# Nanobody Mutations at a Bacterial Response Regulator Domain

The target is a response regulatory domain-containing protein from Bacteria.

Target sequence: METSPKSILIIDDEEAIVLLLTTIFGLYGYTSHSCTQPLHAFRMAEELKPDLIILDIAMPEKDGYEICVELKASPSTRNIPIIMLTALALNQDRRKGLEAGADGFVFKPFDPQVVMAEIGRLLS

Starting nanobody, numbered sequentially from its first residue: QVQLQESGGGLVQAGGSLRLSCAASGHTYGIEVIGWFRQAPGKEREFVGAILWSNGRTSYADSVKDRFTISRDNAKNTVYLEMNNLKPEDTAVYYCAAVQLTSTPSGRYKLYLYWGQGTQVTVSS

In silico complex, binder last:
């Protein structure tokens, strides 16, 4: 008997990334939800209570660092692991993400195996 | 520049079957994923299923798992959606979408998303 699949919320305004990640996660037995509107991200995370969040950094109107801080400040969402997606390999991006409370990092474009390994690490 | 053309939609009675096609043409090098989405009247577009181009493995939404099958014909750059045991709630416009990864001269990568024009599927009770 199989338990309910773990759910992942993808917060990224790029539909191409969302489609690619949804496909990969489905192959590994996860359920995916997506949020392409950064201003709705916090509410959506509260309502869905996903097991893990994939969070893009560079988004219009509200960047991933701001969303990460908001999620980690709220009792309802602070325990949800957050992996940040970045197109930038600068040390300052990693430092800012860690200061915002991020639990992991993956660069775009990404190797599916690297993404899944980081998810596995954070979900134990 | 990828062009996607869906075909095979139509009217079918509940319990019936349809096969949709998505033909990809134009500059198709670098396609990573082709997926199917659907949009019923008054509802948001929802994921149906997708096929990973490199190895042909497929993923499906829970609502269509066991009833729908995605396959491809490598020689024709065409992806199929076989829909069996159709229900009235499957009524929607069905779209295919493609994600293409391209490299730039600087060695950077860019992802592009292309949509087809859609094909109507209507399932009568």
């Amino acid at each position: 008997m199989e338990t309910s699949p773990k759910s992942i919320l993808i917060i990224d305004d790029e539909e191409a990334i969302v489609l690619l990640l949804t496909t990969i996660f489905g192959l590994y037995g996860y359920t995916s939800h997506s949020c392409t509107q950064p201003l709705h991200a916090f509410r959506m995370a509260e309502e869905l209570k996903p097991d893990l969040i994939i969070l893009d950094i560079a988004m219009p109107e509200k960047d991933g660092y701001e969303i990460c801080v908001e999620l980690k400040a709220s009792p309802s969402t602070r325990n949800i692991p957050i992996i940040m997606l970045t197109a930038l390999a600068l040390n300052q991006d990693r430092r800012k993400g860690l200061e915002a409370g991020a639990d992991g990092f993956v660069f775009k474009p990404f190797d599916p195996q690297v993404v899944m390994a980081e998810i596995g690490r954070l979900l134990s | 520049q990828v062009q996607l053309q869906e075909s095979g939609g139509g009217l079918v009675q509940a319990g019936g079957s349809l096969r949709l096609s998505c033909a990809a043409s134009g500059h198709t090098y670098g396609i990573e994923v082709i997926g199917w989405f659907r949009q019923a009247p008054g509802k948001e577009r929802e994921f149906v299923g997708a096929i990973l181009w490199s190895n042909g493995r497929t993923s499906y939404a829970d609502s269509v798992k066991d009833r729908f099958t995605i396959s491809r014909d490598n020689a024709k750059n065409t992806v199929y959606l076989e829909m069996n045991n159709l229900k009235p709630e499957d009524t929607a416009v069905y779209y295919c979408a493609a994600v293409q990864l391209t490299s730039t001269p600087s060695g950077r990568y860019k992802l592009y998303l292309y949509w087809g024009q859609g094909t109507q599927v209507t399932v009568s009770s």

Every structure and every binding effect described here was computed, not measured in a laboratory.

## Step 1: A50→L

Were the binder to take on A50→L, the predicted result would be a large loss of binding. The parent sequence, here the starting nanobody, was kept. A50 sits in CDR2, where its small methyl group rested against T23 on a helix of the target. With leucine in its place, the model could not settle on a reliable position for the side chain, so no new contact can be described. A likely reason is size: leucine is much bulkier than alanine, and the space beside T23 may not have admitted it.

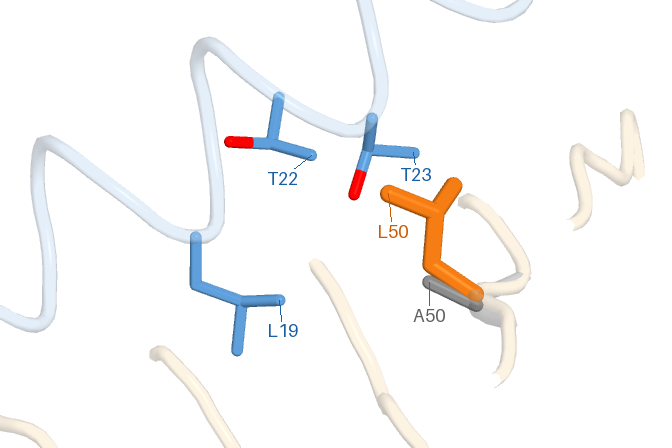
A50→L near target residues L19, T22 and T23, with the old side chain in gray, the new one in orange and the target in blue, laid onto the earlier design's pose. Only one of the repeated predictions is pictured each time, with dashes for its possible hydrogen bonds; only those that persist from model to model count as bonds in the text.

## Step 2: R57→D and A97→L

Within the binder, the combined R57→D and A97→L change was predicted to decrease its affinity for the target, and the parent sequence stayed as it was. R57, in CDR2, had lain against the target's L27. A97, in CDR3, had only a slight contact with L19. Neither replacement could be placed with confidence. Aspartate is shorter than arginine and carries the opposite charge, so it probably covered L27 less well. Because the mutations came together, the loss cannot be assigned to either one.

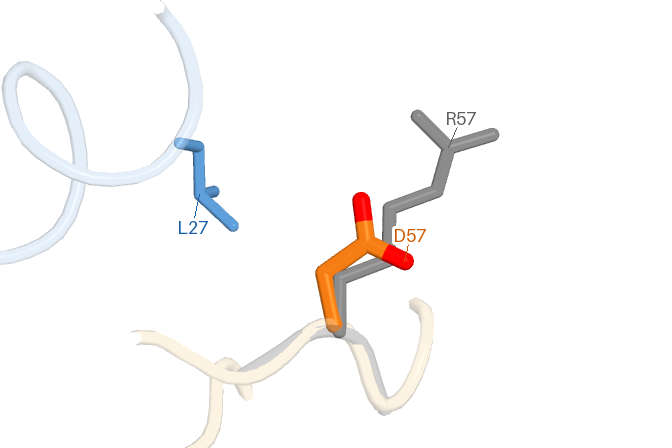
R57→D near target residue L27, laid onto the earlier design's pose.

## Step 3: S103→R and L111→Y

The variant with S103→R and L111→Y should bind the target far more tightly than the parent sequence, according to the prediction. Both mutations were carried forward. Position 103, in CDR3, had no lasting contact with the target as serine, and gained none as arginine. Position 111, also in CDR3, changed a great deal. L111 had touched only I17, whereas Y111 reached I17 and L20 on the helices and P109 and F110 in a loop. Its side chain also formed a hydrogen bond to the backbone of F110. Tyrosine plausibly helped by joining a broad aromatic face to a polar hydroxyl, although the pair was never separated.

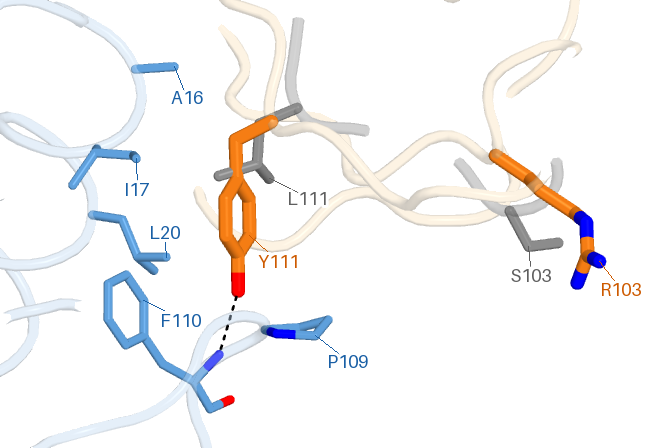
L111→Y and S103→R near target residues A16, I17, L20, P109 and F110.

## Step 4: L52→I and Y111→L

What was modeled in this step was L52→I with Y111→L, and it appeared to impair binding to the target. The parent sequence, now carrying R103 and Y111, was retained. In CDR2, L52 had touched the target's I24 and L27; I52 touched T23 and L27 instead. In CDR3, the return to leucine at 111 left only faint contacts with A16, I17 and L20, and the hydrogen bond to F110 was gone. The binder's L101 also lost P109, while its F47 gained T22. Leucine has no hydroxyl to replace the lost hydrogen bond, which may explain part of the decline, but the isoleucine could have contributed too.

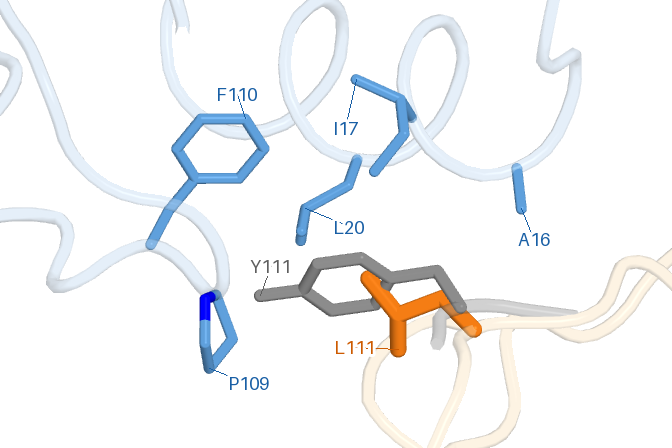
Y111→L near target residues A16, I17, L20, P109 and F110.

## Step 5: R57→K and Y111→T

Were the binder to take on R57→K and Y111→T, the predicted result would be a large loss of binding. Neither mutation was kept. K57 still lay against the target's L27, as R57 had. T111 kept I17 but lost L20, P109, F110 and the hydrogen bond. Elsewhere, the binder's R108 picked up a contact with the target's L88. Threonine does have a hydroxyl, but it is far smaller than tyrosine and has no ring, so it probably could not span the same surface. The lysine's share of the effect remains unknown.

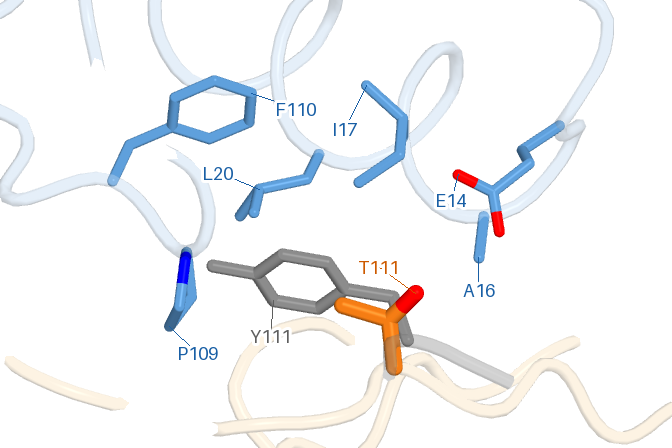
Y111→T near target residues E14, A16, I17, L20, P109 and F110.

## Step 6: V99→I and Y111→P

Within the binder, the V99→I and Y111→P change was predicted to decrease its affinity for the target by a large margin, so the parent sequence stood. V99, in CDR3, had nestled against A16 and L19 of the target, and Y111 had made its contacts with I17, L20, P109 and F110. The model gave no dependable placement for either new side chain. Proline lacks both the aromatic ring and the hydroxyl of tyrosine, a plausible source of trouble, though the added bulk of isoleucine at 99 cannot be excluded.

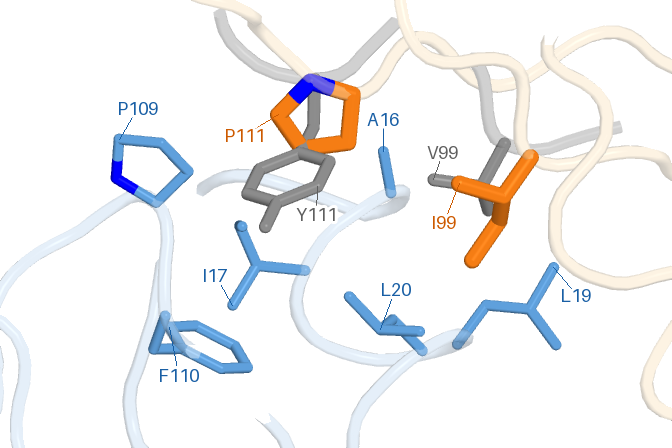
Y111→P and V99→I near target residues A16, I17, L19, L20, P109 and F110.

## Step 7: T58→A

The T58→A variant should bind the target more tightly than the parent sequence, by the model's estimate, and A58 was carried forward. Position 58 lies in CDR2, where both threonine and alanine made only slight contact with the target's L27. The visible gains were nearby: the binder's F47 now touched T22, and the side chain of S59 formed a hydrogen bond to the backbone of T23. The smaller alanine may have given these neighbors room to settle closer to the helix.

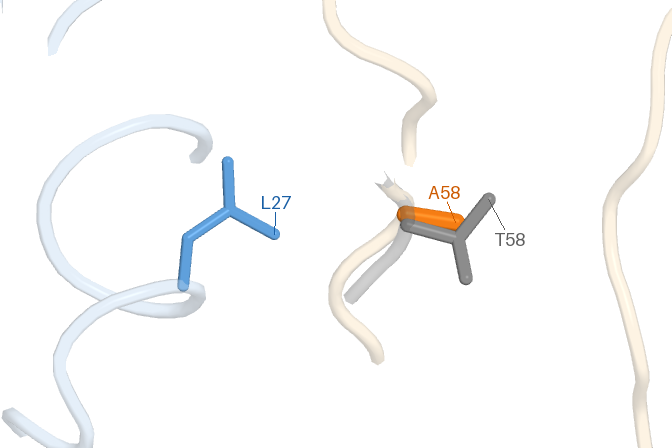
T58→A near target residue L27.

## Step 8: I51→V

What was modeled in this step was I51→V, and it appeared to leave binding to the target essentially unaffected. The parent sequence was kept. I51, in CDR2, had brushed T23 of the target, and V51 did the same. The two side chains are both nonpolar and differ by a single carbon, so a small effect at a position with so little contact is unsurprising.

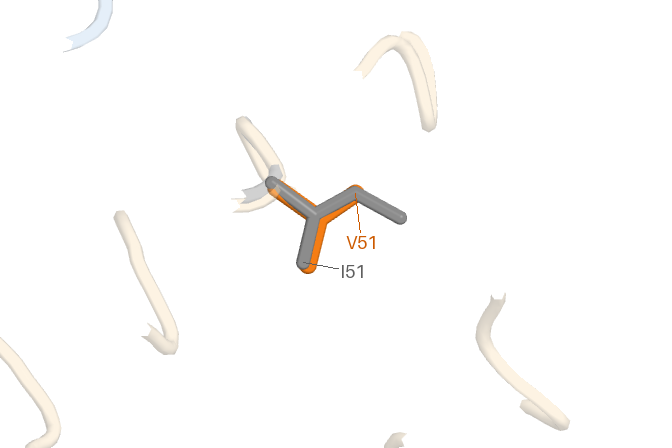
I51→V, with no target residue close enough to be drawn.

## Step 9: S59→T and Y112→K

Were the binder to take on S59→T and Y112→K, the predicted result would be an improvement in binding. Both mutations entered the parent sequence. In CDR2, S59 had touched G26 and L27 and formed a hydrogen bond to the backbone of T23. T59 touched T23, G26 and L27, and its hydrogen bond went to the backbone of G26 instead. At 112, in CDR3, tyrosine and lysine alike had only a faint contact with A16. Threonine keeps the hydroxyl of serine and adds a methyl group, which may account for the fuller contact. The separate effect of K112 was not tested.

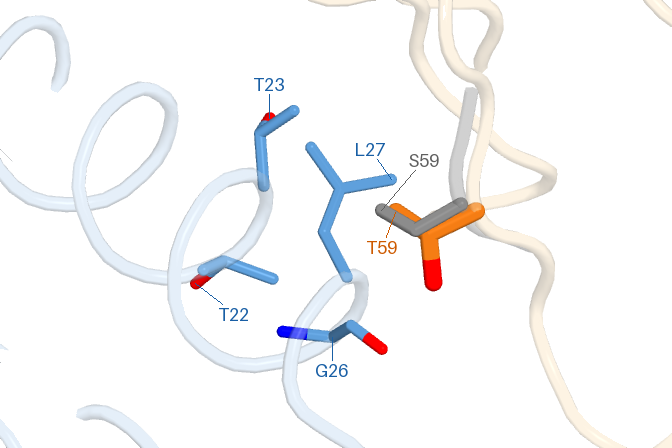
S59→T near target residues T22, T23, G26 and L27.

## Step 10: E32→W and L101→I

Within the binder, the E32→W and L101→I change was predicted to decrease its affinity for the target by a large margin, and neither mutation was retained. E32, in CDR1, had touched L20 only lightly; W32 lay against P112 of the target instead. L101, in CDR3, had rested on P109, but I101 made just a slight contact with L20. The binder's Y111 also lost F110. The new tryptophan contact evidently did not offset these losses in the model. Isoleucine's different branching may have suited P109 poorly, but the two mutations cannot be untangled.

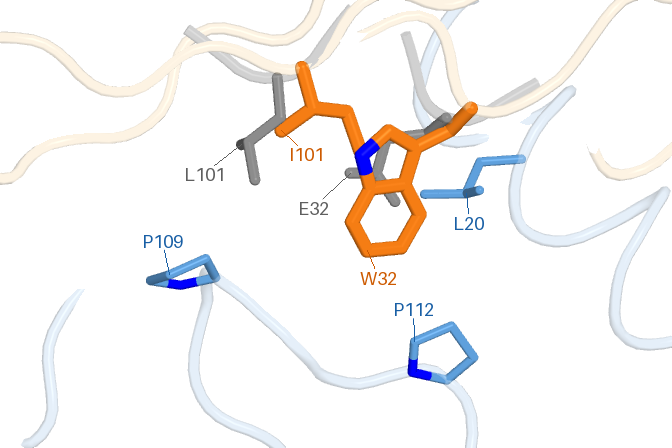
E32→W and L101→I near target residues L20, P109 and P112.

## Step 11: Y109→F and Y111→G

The variant with Y109→F and Y111→G should bind the target far less tightly than the parent sequence, as predicted, so the parent was kept. In CDR3, F109 still touched P109 of the target, as Y109 had. G111 made only slight contact with E14 and A16, losing the loop residues and the hydrogen bond to F110. The binder's L101 lost its hold on P109 as well. Glycine has no side chain beyond a hydrogen, so it could not replace what tyrosine had provided, which probably accounts for much of the decline.

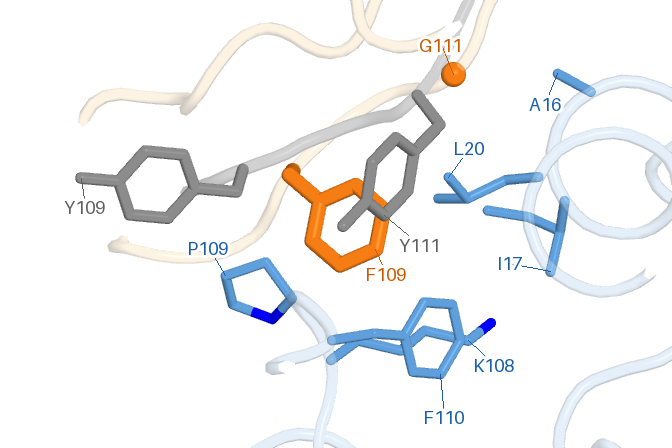
Y111→G and Y109→F near target residues A16, I17, L20, K108, P109 and F110.

## Step 12: L101→Y

What was modeled in this step was L101→Y, and it appeared to impair binding to the target. The parent sequence was unchanged. Y101 still lay against the target's P109, just as L101 had, but the binder's own Y109 no longer reached that proline. One reading is that the larger tyrosine displaced its neighbor, leaving one CDR3 side chain on P109 where there had been two.

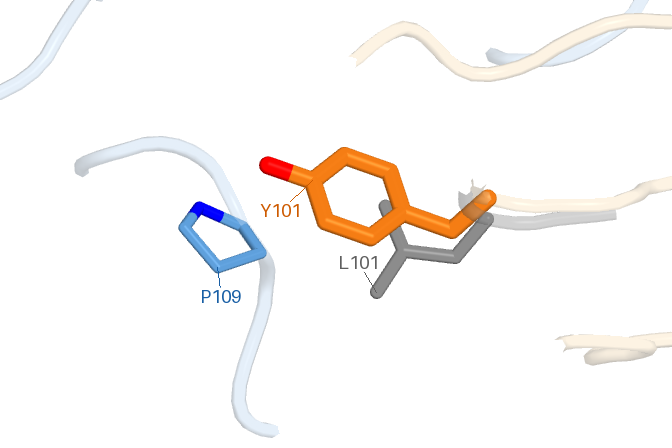
L101→Y near target residue P109.

## Step 13: A58→L

Were the binder to take on A58→L, the predicted result would be a loss of binding, and A58 remained in the parent sequence. The leucine touched the target's L27 no more than slightly, as the alanine had. The change appeared next door, where T59 lost its hydrogen bond to the backbone of G26. The extra bulk at 58 may have shifted T59 while earning no useful contact of its own.

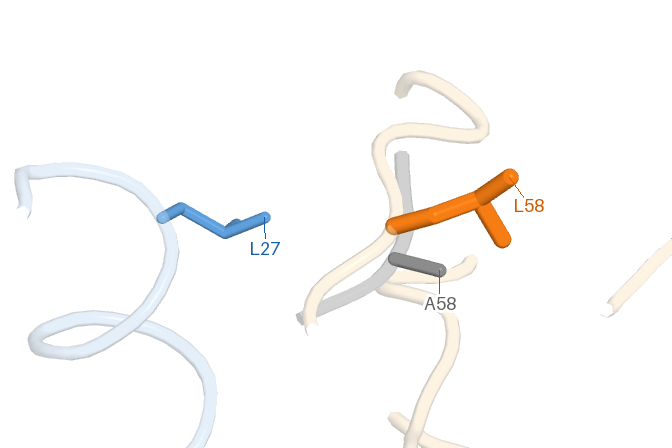
A58→L near target residue L27.

## Step 14: V33→W and Y111→F

Within the binder, the V33→W and Y111→F change was predicted to decrease its affinity for the target by a large margin. The parent sequence was kept. V33, in CDR1, had touched L19, L20 and T23 of the target, while Y111 had its usual contacts with I17, L20, P109 and F110. Neither new side chain had a trustworthy position. Tryptophan is far larger than valine and may not have fitted among those helix residues, but the missing hydroxyl at 111 could also have mattered.

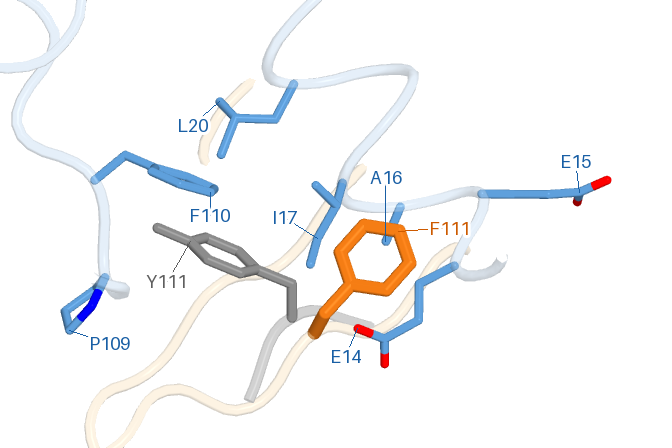
Y111→F near target residues E14, E15, A16, I17, L20, P109 and F110, laid onto the earlier design's pose.

## Step 15: Y109→F and Y111→F

The variant with Y109→F and Y111→F should bind the target less tightly than the parent sequence, in the model's ranking, and neither mutation was kept. F111 still touched I17, L20, P109 and F110, but its hydrogen bond to the backbone of F110 was absent. F109 had a weaker contact with the target's P109, and T59 lost its hydrogen bond to G26. Phenylalanine preserves the ring but lacks the hydroxyl, so the lost polar contact is a reasonable partial explanation.

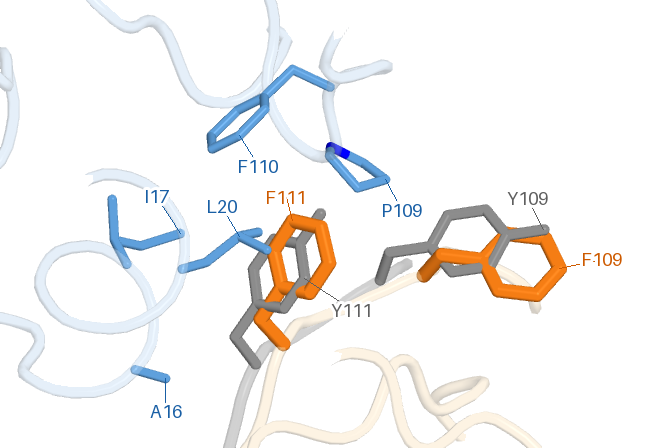
Y111→F and Y109→F near target residues A16, I17, L20, P109 and F110.

## Step 16: E32→L

What was modeled in this step was E32→L, and it appeared to leave binding to the target about the same. The parent sequence was kept. In CDR1, L32 made a firmer contact with the target's L20 than E32 had. A nonpolar side chain suits a leucine, yet the prediction showed no clear benefit, and the contacts do not explain why.

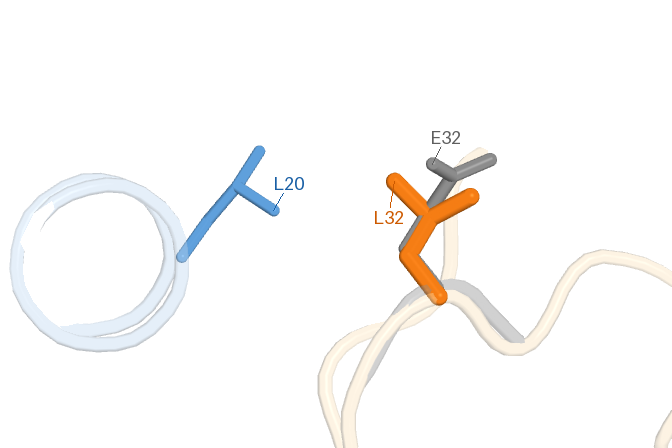
E32→L near target residue L20.

## The final design

The overall best was the parent sequence from step 9, carrying T58→A, S59→T, S103→R, L111→Y and Y112→K. It was predicted to bind far better than the starting nanobody.

Final sequence: QVQLQESGGGLVQAGGSLRLSCAASGHTYGIEVIGWFRQAPGKEREFVGAILWSNGRATYADSVKDRFTISRDNAKNTVYLEMNNLKPEDTAVYYCAAVQLTRTPSGRYKYKLYWGQGTQVTVSS

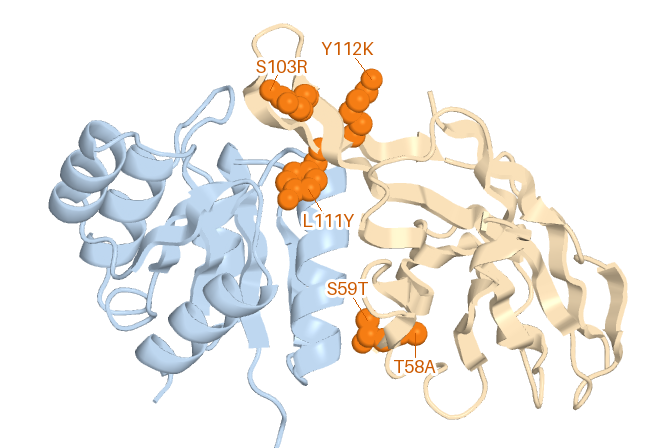
The whole final complex, with the target in pale blue, the binder in pale orange and the side chains that differ from the start as orange spheres.

## What this target wants from a binder

The predictions favor a largely nonpolar binding surface, set against the target's helix residues from E15 to L27 and its loop residues P109 and F110, with a few well-placed hydrogen bonds.

Position 111 stands out. The predictions favor tyrosine, which combines broad contact with a hydrogen bond to F110's backbone. Leucine, threonine, proline, glycine and phenylalanine all accompanied poorer predictions, though always alongside another mutation. Nearby, L101 and Y109 share the target's P109. Tyrosine at 101 was unfavorable on its own, while isoleucine there and phenylalanine at 109 were tested only in pairs.

In CDR2, small residues are favored at 50 and 58: leucine was unfavorable at both when tested alone. Threonine at 59 looks useful for its contacts and its hydrogen bond to G26, although it arrived with K112. Arginine at 57 covers L27 and hydrogen-bonds to its backbone in the final model; aspartate and lysine fared worse only in combinations.

V33 and V99 sit against the helices, and F37, F47 and L113 add nonpolar contacts there but were never varied. Larger replacements at 33 and 99 came with large predicted losses, again in pairs, so caution is sensible. Positions 32 and 51 tolerated the single changes tried, E32→L and I51→V. Overall, the predictions advise against adding bulk beside the helices, or giving up the tyrosine at 111, merely to gain a contact elsewhere.